Student: The target is the U6 snRNA-associated Sm-like protein LSm6: MSLRKQTPSDFLKQIIGRPVVVKLNSGVDYRGVLACLDGYMNIALEQTEEYVNGQLKNKYGDAFIQGNNVLRLCLKKKTKKPTIF

The starting binder is a nanobody, numbered sequentially along its chain: QVQLVESGGGVVQPGRSLRLSCAASGSVDGIVIMGWYRQAPGKQRELVASIEVGSGKTNYADSVKGRFTISRDNSKNTMYLQMNSLKPEDTAVYYCYAVVYRDDDEDERSLYKYWGQGTQVTVSS

Predicted structure:
């Protein structure tokens, strides 16, 4: 039984509910849980934190980010499994 | 690593039609969304239309519904915006955009947004 290779479009479906980093054209980063992403790249986040120059500046609950300001949307890095001695 | 080139802009009288084209080149296999924004003088860029590559799902701003149609030629990685019944308020620079999936490895999976240079549409008598 072979599994279908994950496509770029499959990523759109799978990223909802995941921890993400939204990087704006301005250089500001928002980190949160992705609640919604639309065809204009408008983004709704939950548990949102604002970072400027790598420093946490604000915390928000729900946030909306207009797609025209978005540079990129990244999945947050997975935590590597700890080494067991 | 994706380049977008718009064409088809121009000056037309109210009530006429124009068709904009946006040709994508480079790493086009990762394109998941294409669309159009526009920017009138003194305003922020605003949504016009979008199309999802895989599903073909389209979205339109209320101001253009029933007048504009977005479409895509899958074989040429070219997107079109058919603009009918043009009004003076449609005057703007129209920007093509693409949302591109990148996967350097699992830790770097991301969506990038690329813009074209814009094409002027002017609707005036």
């Amino acid at each position: 039984m072979s599994l279908r290779k994950q496509t770029p479009s499959d990523f759109l479906k799978q990223i909802i509910g995941r921890p993400v980093v939204v990087k704006l054209n301005s250089g500001v980063d928002y980190r949160g849980v992705l609640a919604c992403l639309d065809g204009y790249m408008n983004i709704a986040l939950e548990q949102t934190e604002e970072y400027v120059n790598g420093q946490l500046k604000n915390k928000y609950g729900d946030a909306f980010i207009q797609g025209n300001n978005v540079l990129r949307l990244c999945l947050k890095k997975k935590t590597k499994k700890p080494t067991i001695f | 690593q994706v380049q977008l080139v718009e064409s088809g802009g121009g000056v037309v009288q109210p009530g006429r039609s124009l068709r904009l084209s946006c040709a994508a080149s480079g790493s086009v296999d990762g394109i998941v969304i294409m669309g159009w924004y526009r920017q009138a003088p003194g305003k922020q860029r605003e949504l016009v239309a979008s199309i999802e590559v895989g599903s073909g799902k389209t979205n339109y701003a209320d101001s253009v519904k029933g007048r504009f149609t977005i479409s895509r030629d899958n074989s040429k990685n070219t997107m079109y915006l058919q603009m009918n019944s043009l009004k003076p308020e449609d005057t703007a620079v129209y920007y093509c955009y693409a949302v591109v999936y990148r996967d350097d490895d699992e830790d770097e999976r991301s969506l990038y947004k690329y813009w074209g240079q814009g094409t002027q549409v002017t609707v005036s008598s």

Where do they meet?

Tutor: The binder's CDR3 pairs backbone to backbone with the target strand from Leu71 to Leu75, near the target's basic Arg18, Arg72 and Lys77. CDR1 lies against the target helix bearing Pro8, Phe11 and Leu12, while CDR2 and the framework surround the target's Gly39 and Tyr40. Every structure and effect on binding here comes from computational prediction, and nothing is measured. Each variant is compared with the reference, the best design so far.

Student: Is there any binding benefit from S110R with Y112F?

Tutor: None, the pair is a large predicted liability. In CDR3, Arg110 rests on target Cys74 as serine does, but Phe112 lacks the hydroxyl that hydrogen-bonds to target Arg72. Binder Glu108 also loses its salt bridge there. Placing another positive charge near Arg72 may add to the cost.

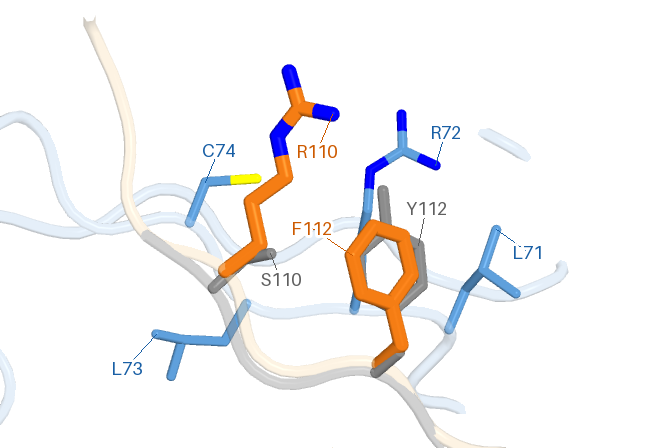
S110R and Y112F by target Arg72 and Cys74, with old side chains gray, new ones orange and target residues blue. Each close-up shows one of several predicted models, with close polar atoms joined by dashes; the text follows the consensus of the predictions, so the two can differ.

Student: Would a Y97F, R109L variant lose its grip?

Tutor: Yes, its predicted grip loosens. Both sit in CDR3. Leu109 removes a positive charge near target Arg18 and trades contact with Phe11 for Leu75 and Lys77. Phe97, however, cannot make tyrosine's hydrogen bond to the target's Gly39 backbone, which may outweigh that relief.

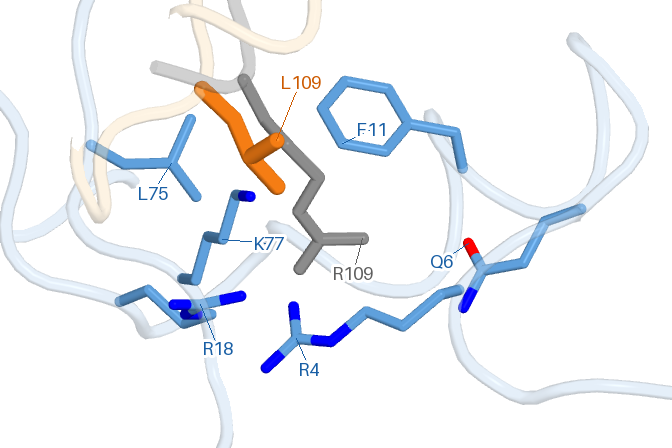
R109L near target Phe11, Arg18, Leu75 and Lys77.

Student: What happens to binding with Y97F and K113G?

Tutor: It probably deteriorates sharply, and no reliable complex emerges. Besides the Tyr97 hydroxyl, this removes CDR3's Lys113 side chain, which lies on target Met41 and hydrogen-bonds to the Tyr40 and Gly67 backbones. Glycine could also make the paired strand too flexible.

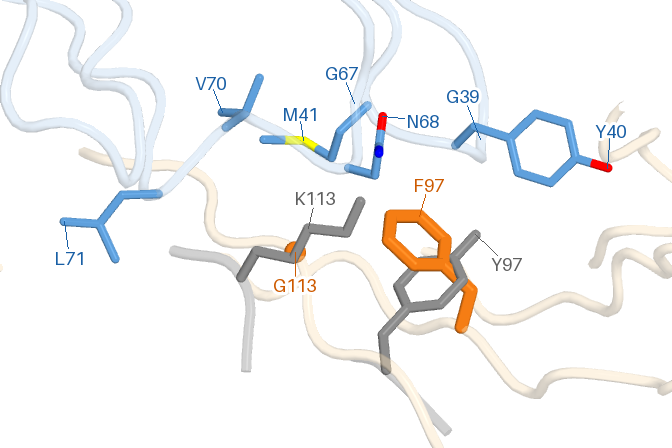
K113G and Y97F around target Gly39, Tyr40, Met41 and Gly67.

Student: Do N59L and V99R bring any benefit?

Tutor: No, they are a severe predicted liability, leaving the binder's placement uncertain. In the reference, CDR2's Asn59 contacts target Tyr40 and CDR3's Val99 sits against Met41. A long, charged arginine plausibly suits that greasy spot poorly, though Leu59 may share the blame.

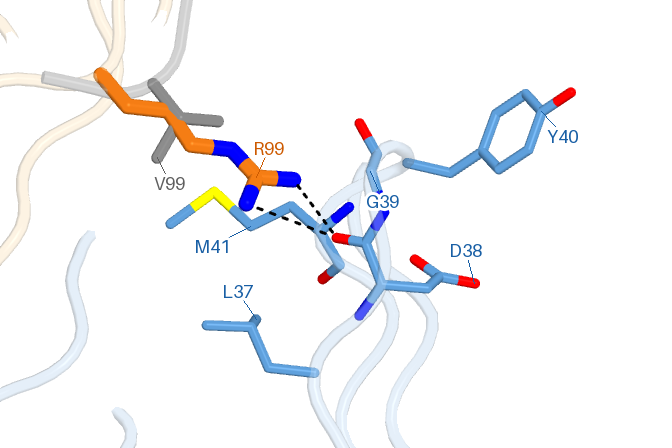
V99R beside target Tyr40 and Met41.

Student: Would V99E with R109E weaken the hold?

Tutor: Yes, greatly, with no dependable arrangement predicted. Glu109 would remove the like-charge pairing with target Arg18, but Glu99 puts a charge where valine meets target Met41. Burying that charge is a plausible cause.

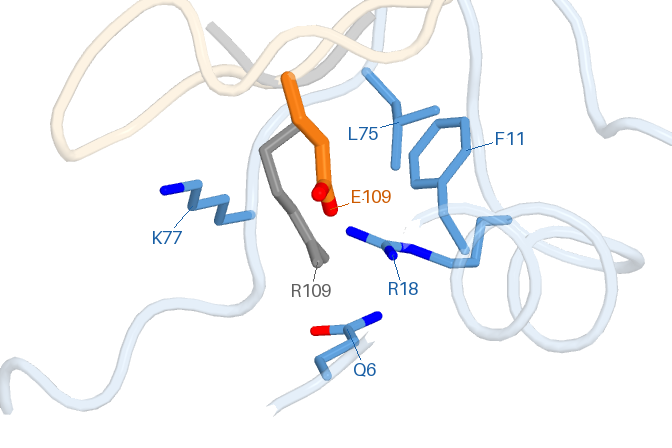
R109E near target Phe11, Arg18 and Lys77.

Student: How does binding respond to S50Q alone?

Tutor: It probably falls steeply, as the binder finds no convincing position. CDR2's Ser50 sits against target Gly39 and Tyr40. I infer that glutamine's longer, polar side chain lacks suitable partners there.

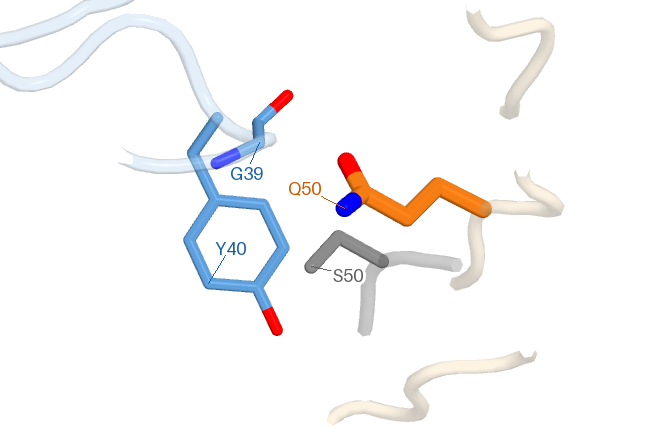
S50Q beside target Gly39 and Tyr40.

Student: Is anything gained from R109V with K113F?

Tutor: No, the predicted loss is large. Both keep their backbone pairing, but Val109 leaves target Phe11, and Phe113 gives up lysine's hydrogen bonds while touching target Met41 and Val70. Framework Tyr37 also loses target Asn68, so the rigid ring may disturb the neighboring fit.

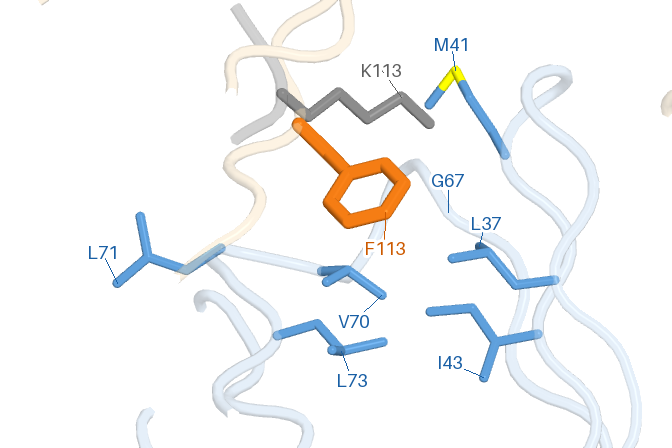
K113F among target Met41, Gly67, Val70 and Leu71.

Student: Would a G30K, Y101G variant hold less tightly?

Tutor: Yes, it is expected to hold far less tightly. In CDR1, Gly30 only grazes target Pro8, and lysine finds no lasting partner. In CDR3, Tyr101 covers target Pro8 and Phe11, so shrinking it to glycine probably sacrifices useful hydrophobic contact.

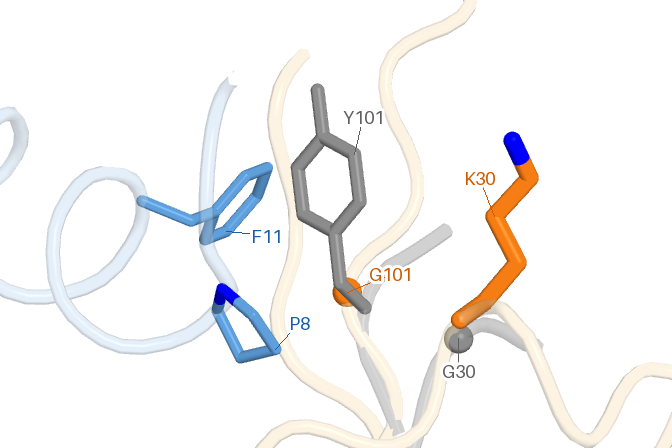
Y101G and G30K near target Pro8 and Phe11.

Student: What becomes of binding with Y97W and R109W?

Tutor: It probably gets much worse. Trp109 spreads over target Phe11 and Leu75 through Lys77, but Trp97 loses the hydrogen bond to target Gly39. Binder Tyr37 also loses its bonds to the target's Tyr40 and Asn68 backbones. The added surface apparently cannot repay those losses.

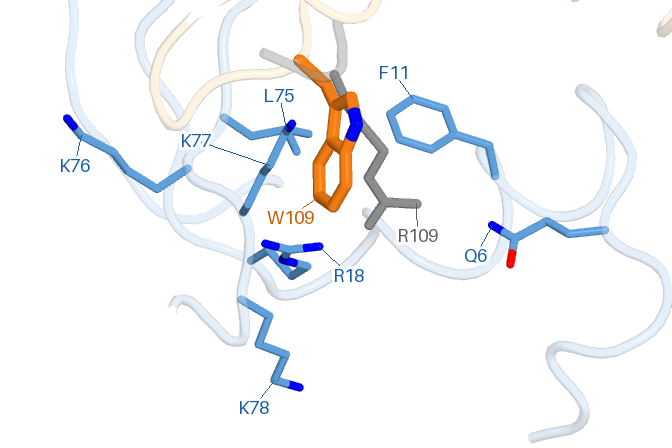
R109W along target Phe11, Leu75, Lys76 and Lys77.

Student: Any benefit from Y101I with E106R?

Tutor: None, they are a predicted liability. Ile101 keeps target Phe11 but no longer reaches Pro8. CDR3 position 106 has no stable contact either way, though reversing its charge near a basic surface could hurt. Binder Glu108's salt bridge to target Arg72 disappears too.

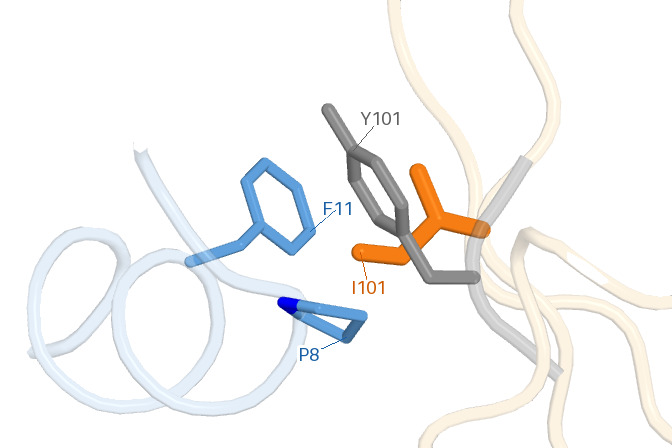
Y101I beside target Pro8 and Phe11.

Student: Would L111V alone loosen the grip?

Tutor: Yes, drastically, and the prediction yields no trustworthy complex. Leu111 reaches from the paired CDR3 strand into a hydrophobic patch of target Phe11, Leu12 and Leu73. Valine is also hydrophobic, but presumably too short to fill it.

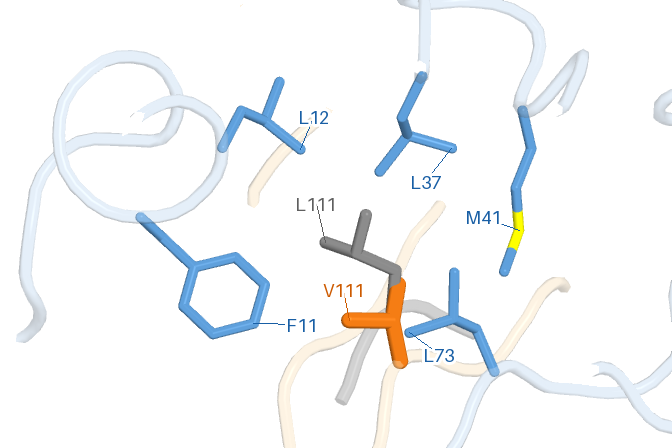
L111V among target Phe11, Leu12 and Leu73.

Student: What happens when the binder carries S50F and R109E?

Tutor: Binding probably improves, making this the new reference. Phe50 sets a ring against target Gly39 and Tyr40. Glu109 replaces likely repulsion from target Arg18 with a salt bridge and keeps its backbone bond to Leu75. Both look sensible, so neither gets sole credit. This also suggests that Glu99 is the trouble in the V99E, R109E variant.

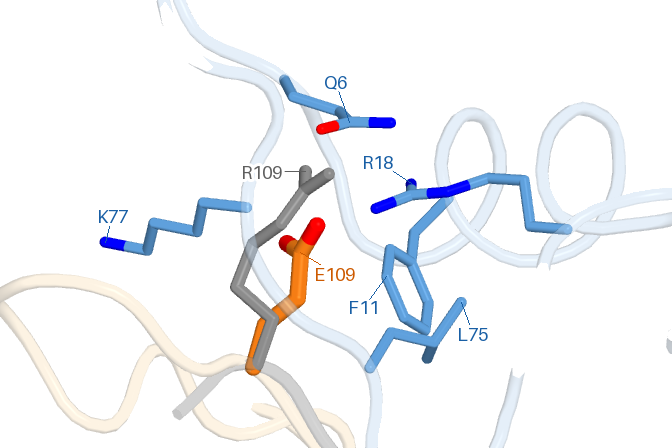
R109E with target Phe11, Arg18, Leu75 and Lys77.

Student: Does adding K113M bring a benefit?

Tutor: Yes, a predicted benefit, and it carries forward. Methionine forfeits lysine's side-chain hydrogen bonds, yet lies against target Met41 and Gly67 and keeps the pairing with Leu71. Binder Leu111 now touches target Met41 too. A flexible, uncharged chain seems to suit this partly greasy niche.

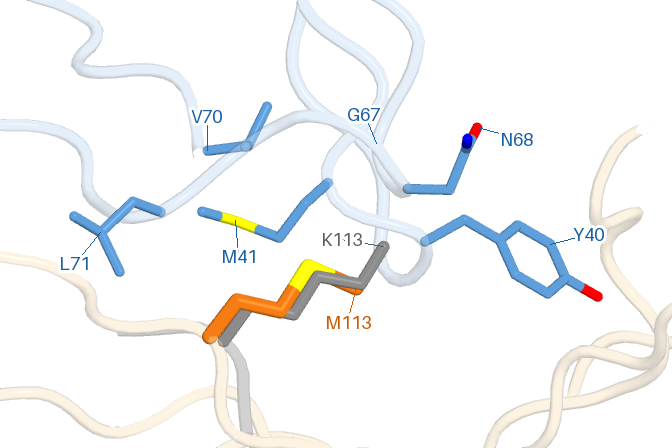
K113M by target Met41, Gly67 and Leu71.

Student: Would V32M with I33F cost it any grip?

Tutor: No, its predicted grip tightens, and both join the reference. In CDR1, Met32 extends valine's contact with target Pro8 to Phe11 and Leu12, while Phe33 adds Pro8 to isoleucine's Leu12 and Gly39. Binder Glu52 also gains hydrogen bonds to target Ser9. Fuller coverage of the helix probably explains the pair's gain.

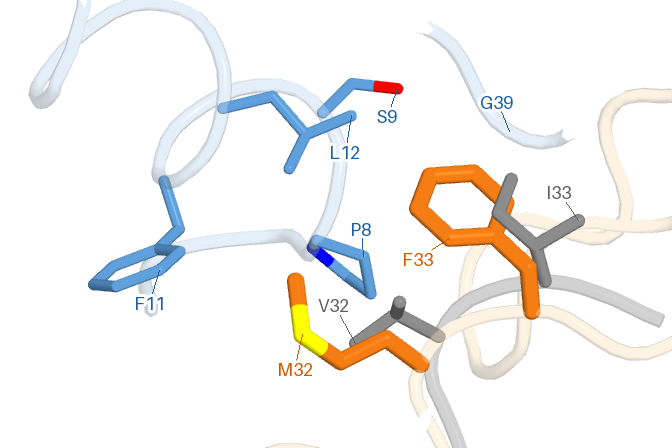
V32M and I33F against target Pro8, Phe11, Leu12 and Gly39.

Student: What does E52Y do to binding?

Tutor: Binding probably deteriorates. CDR2's Glu52 hydrogen-bonds to both the side chain and backbone of target Ser9, near the start of the helix, where an acid is often favorable. Tyrosine abandons these bonds for contact with target Leu12 and Gly39, apparently a poor exchange.

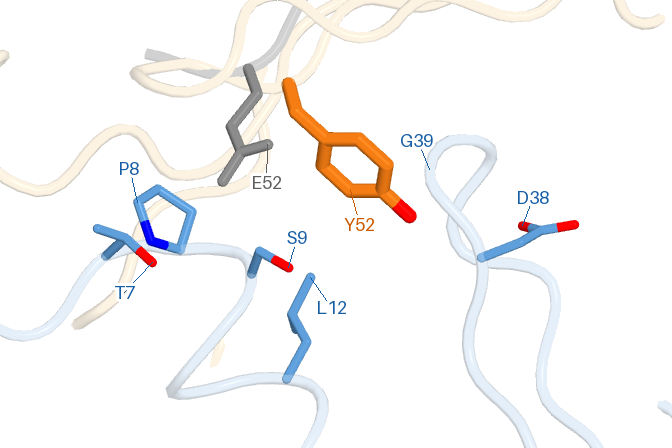
E52Y near target Pro8, Ser9, Leu12 and Gly39.

Student: Is there a benefit from E52T with L111Y?

Tutor: No, the prediction is weaker binding. Thr52 touches target Pro8 but loses the Ser9 bonds. Tyr111 leaves target Met41 and reaches Phe11, Leu12, Ile15 and Leu75, while binder Met32 loses target Leu12. Either the missing bonds or crowding could be responsible.

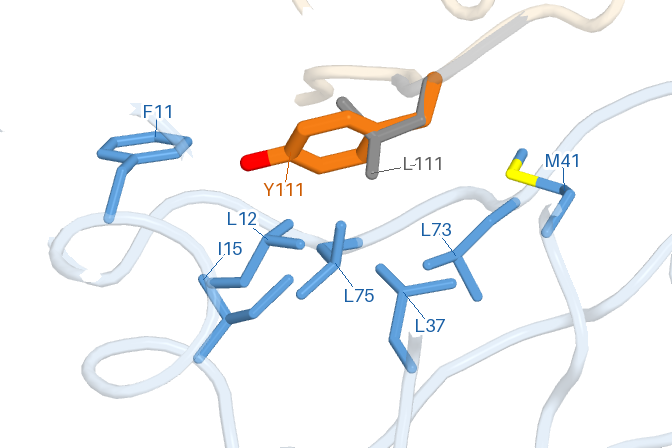
L111Y among target Phe11, Leu12, Ile15, Leu73 and Leu75.

Student: Would an F33N, L111F variant lose grip?

Tutor: Yes, it is predicted to loosen. Phe111 touches more of the hydrophobic patch than leucine, but binder Met32 again loses target Leu12. Small, polar Asn33 gives up most of phenylalanine's contact with target Pro8, Leu12 and Gly39. That seems costly, though the ring at 111 is never tested alone.

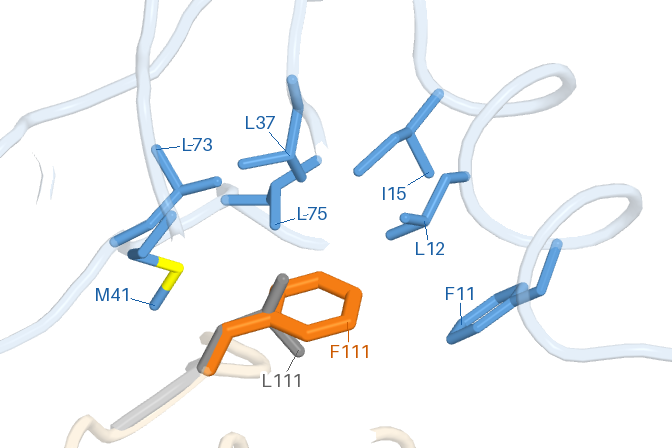
L111F among target Phe11, Leu12, Ile15, Met41 and Leu73.

Student: How does binding fare with M32F and D107Y?

Tutor: It probably stays level, so the reference stands. Phe32 keeps target Pro8 and Phe11 but loses Leu12. CDR3 position 107 bonds to target Lys77 through its backbone, which tyrosine does just as aspartate does.

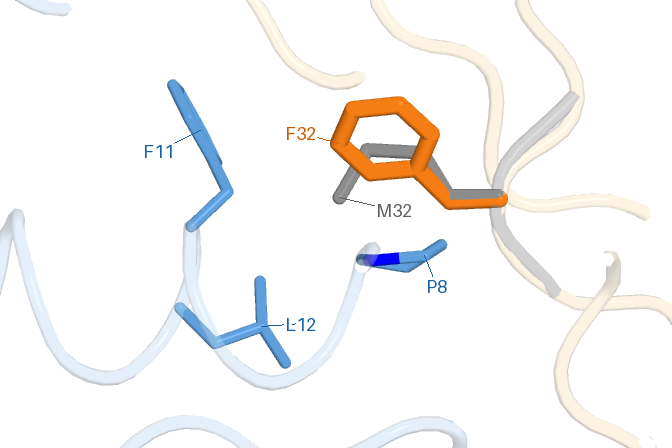
M32F against target Pro8, Phe11 and Leu12.

Student: Any benefit from F50S with M113R?

Tutor: None, they are a predicted liability. Ser50 keeps target Tyr40 but loses Gly39. Arg113 restores lysine-like hydrogen bonds to the target's Tyr40 and Gly67 backbones, yet it and binder Leu111 both lose target Met41. Hydrophobic contact seems worth more here than those bonds.

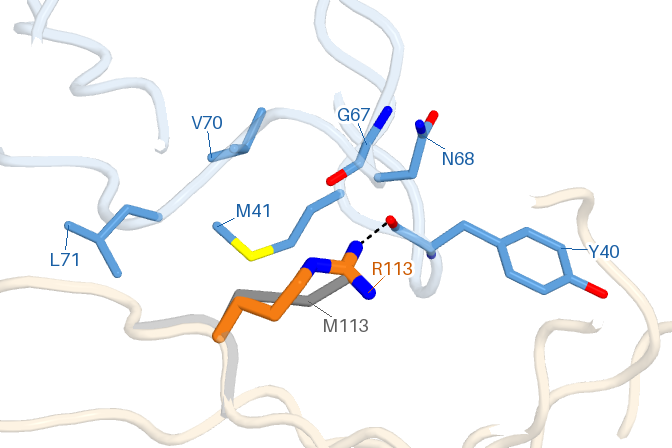
M113R near target Tyr40, Met41, Gly67 and Leu71.

Student: Which design comes out best overall?

Tutor: The one carrying V32M, I33F, S50F, R109E and K113M. Its modelled interface is confident, and it is predicted to bind far better than the start.

Its sequence is: QVQLVESGGGVVQPGRSLRLSCAASGSVDGIMFMGWYRQAPGKQRELVAFIEVGSGKTNYADSVKGRFTISRDNSKNTMYLQMNSLKPEDTAVYYCYAVVYRDDDEDEESLYMYWGQGTQVTVSS

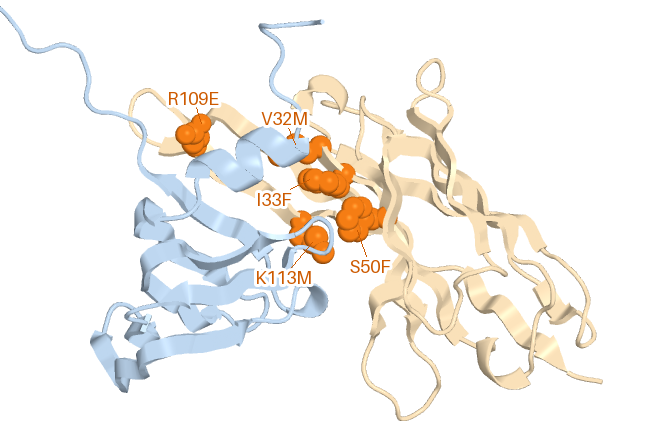
The final complex, with the target pale blue, the binder pale orange and side chains that differ from the start as orange spheres.

Student: So what does this target want from a binder?

Tutor: The predictions favor a CDR3 strand paired through positions 109, 111 and 113 with target Leu75, Leu73 and Leu71. They favor an acid at 109 facing target Arg18, leucine at 111, and flexible, uncharged methionine at 113, which joins binder Val99 against target Met41. Large hydrophobic side chains at 32, 33 and 101 cover the target helix, and Glu52 bonds to its Ser9. Around target Gly39 and Tyr40, they favor the binder's Phe50 and hydrogen-bonding Tyr37 and Tyr97, while binder Tyr112 engages target Arg72.

The clearest things to avoid are glutamine at 50, valine at 111 and tyrosine at 52. Paired substitutions also argue, less directly, against charge at 99, glycine at 101 or 113, losing the hydroxyl at 97 or 112, and adding positive charge to CDR3.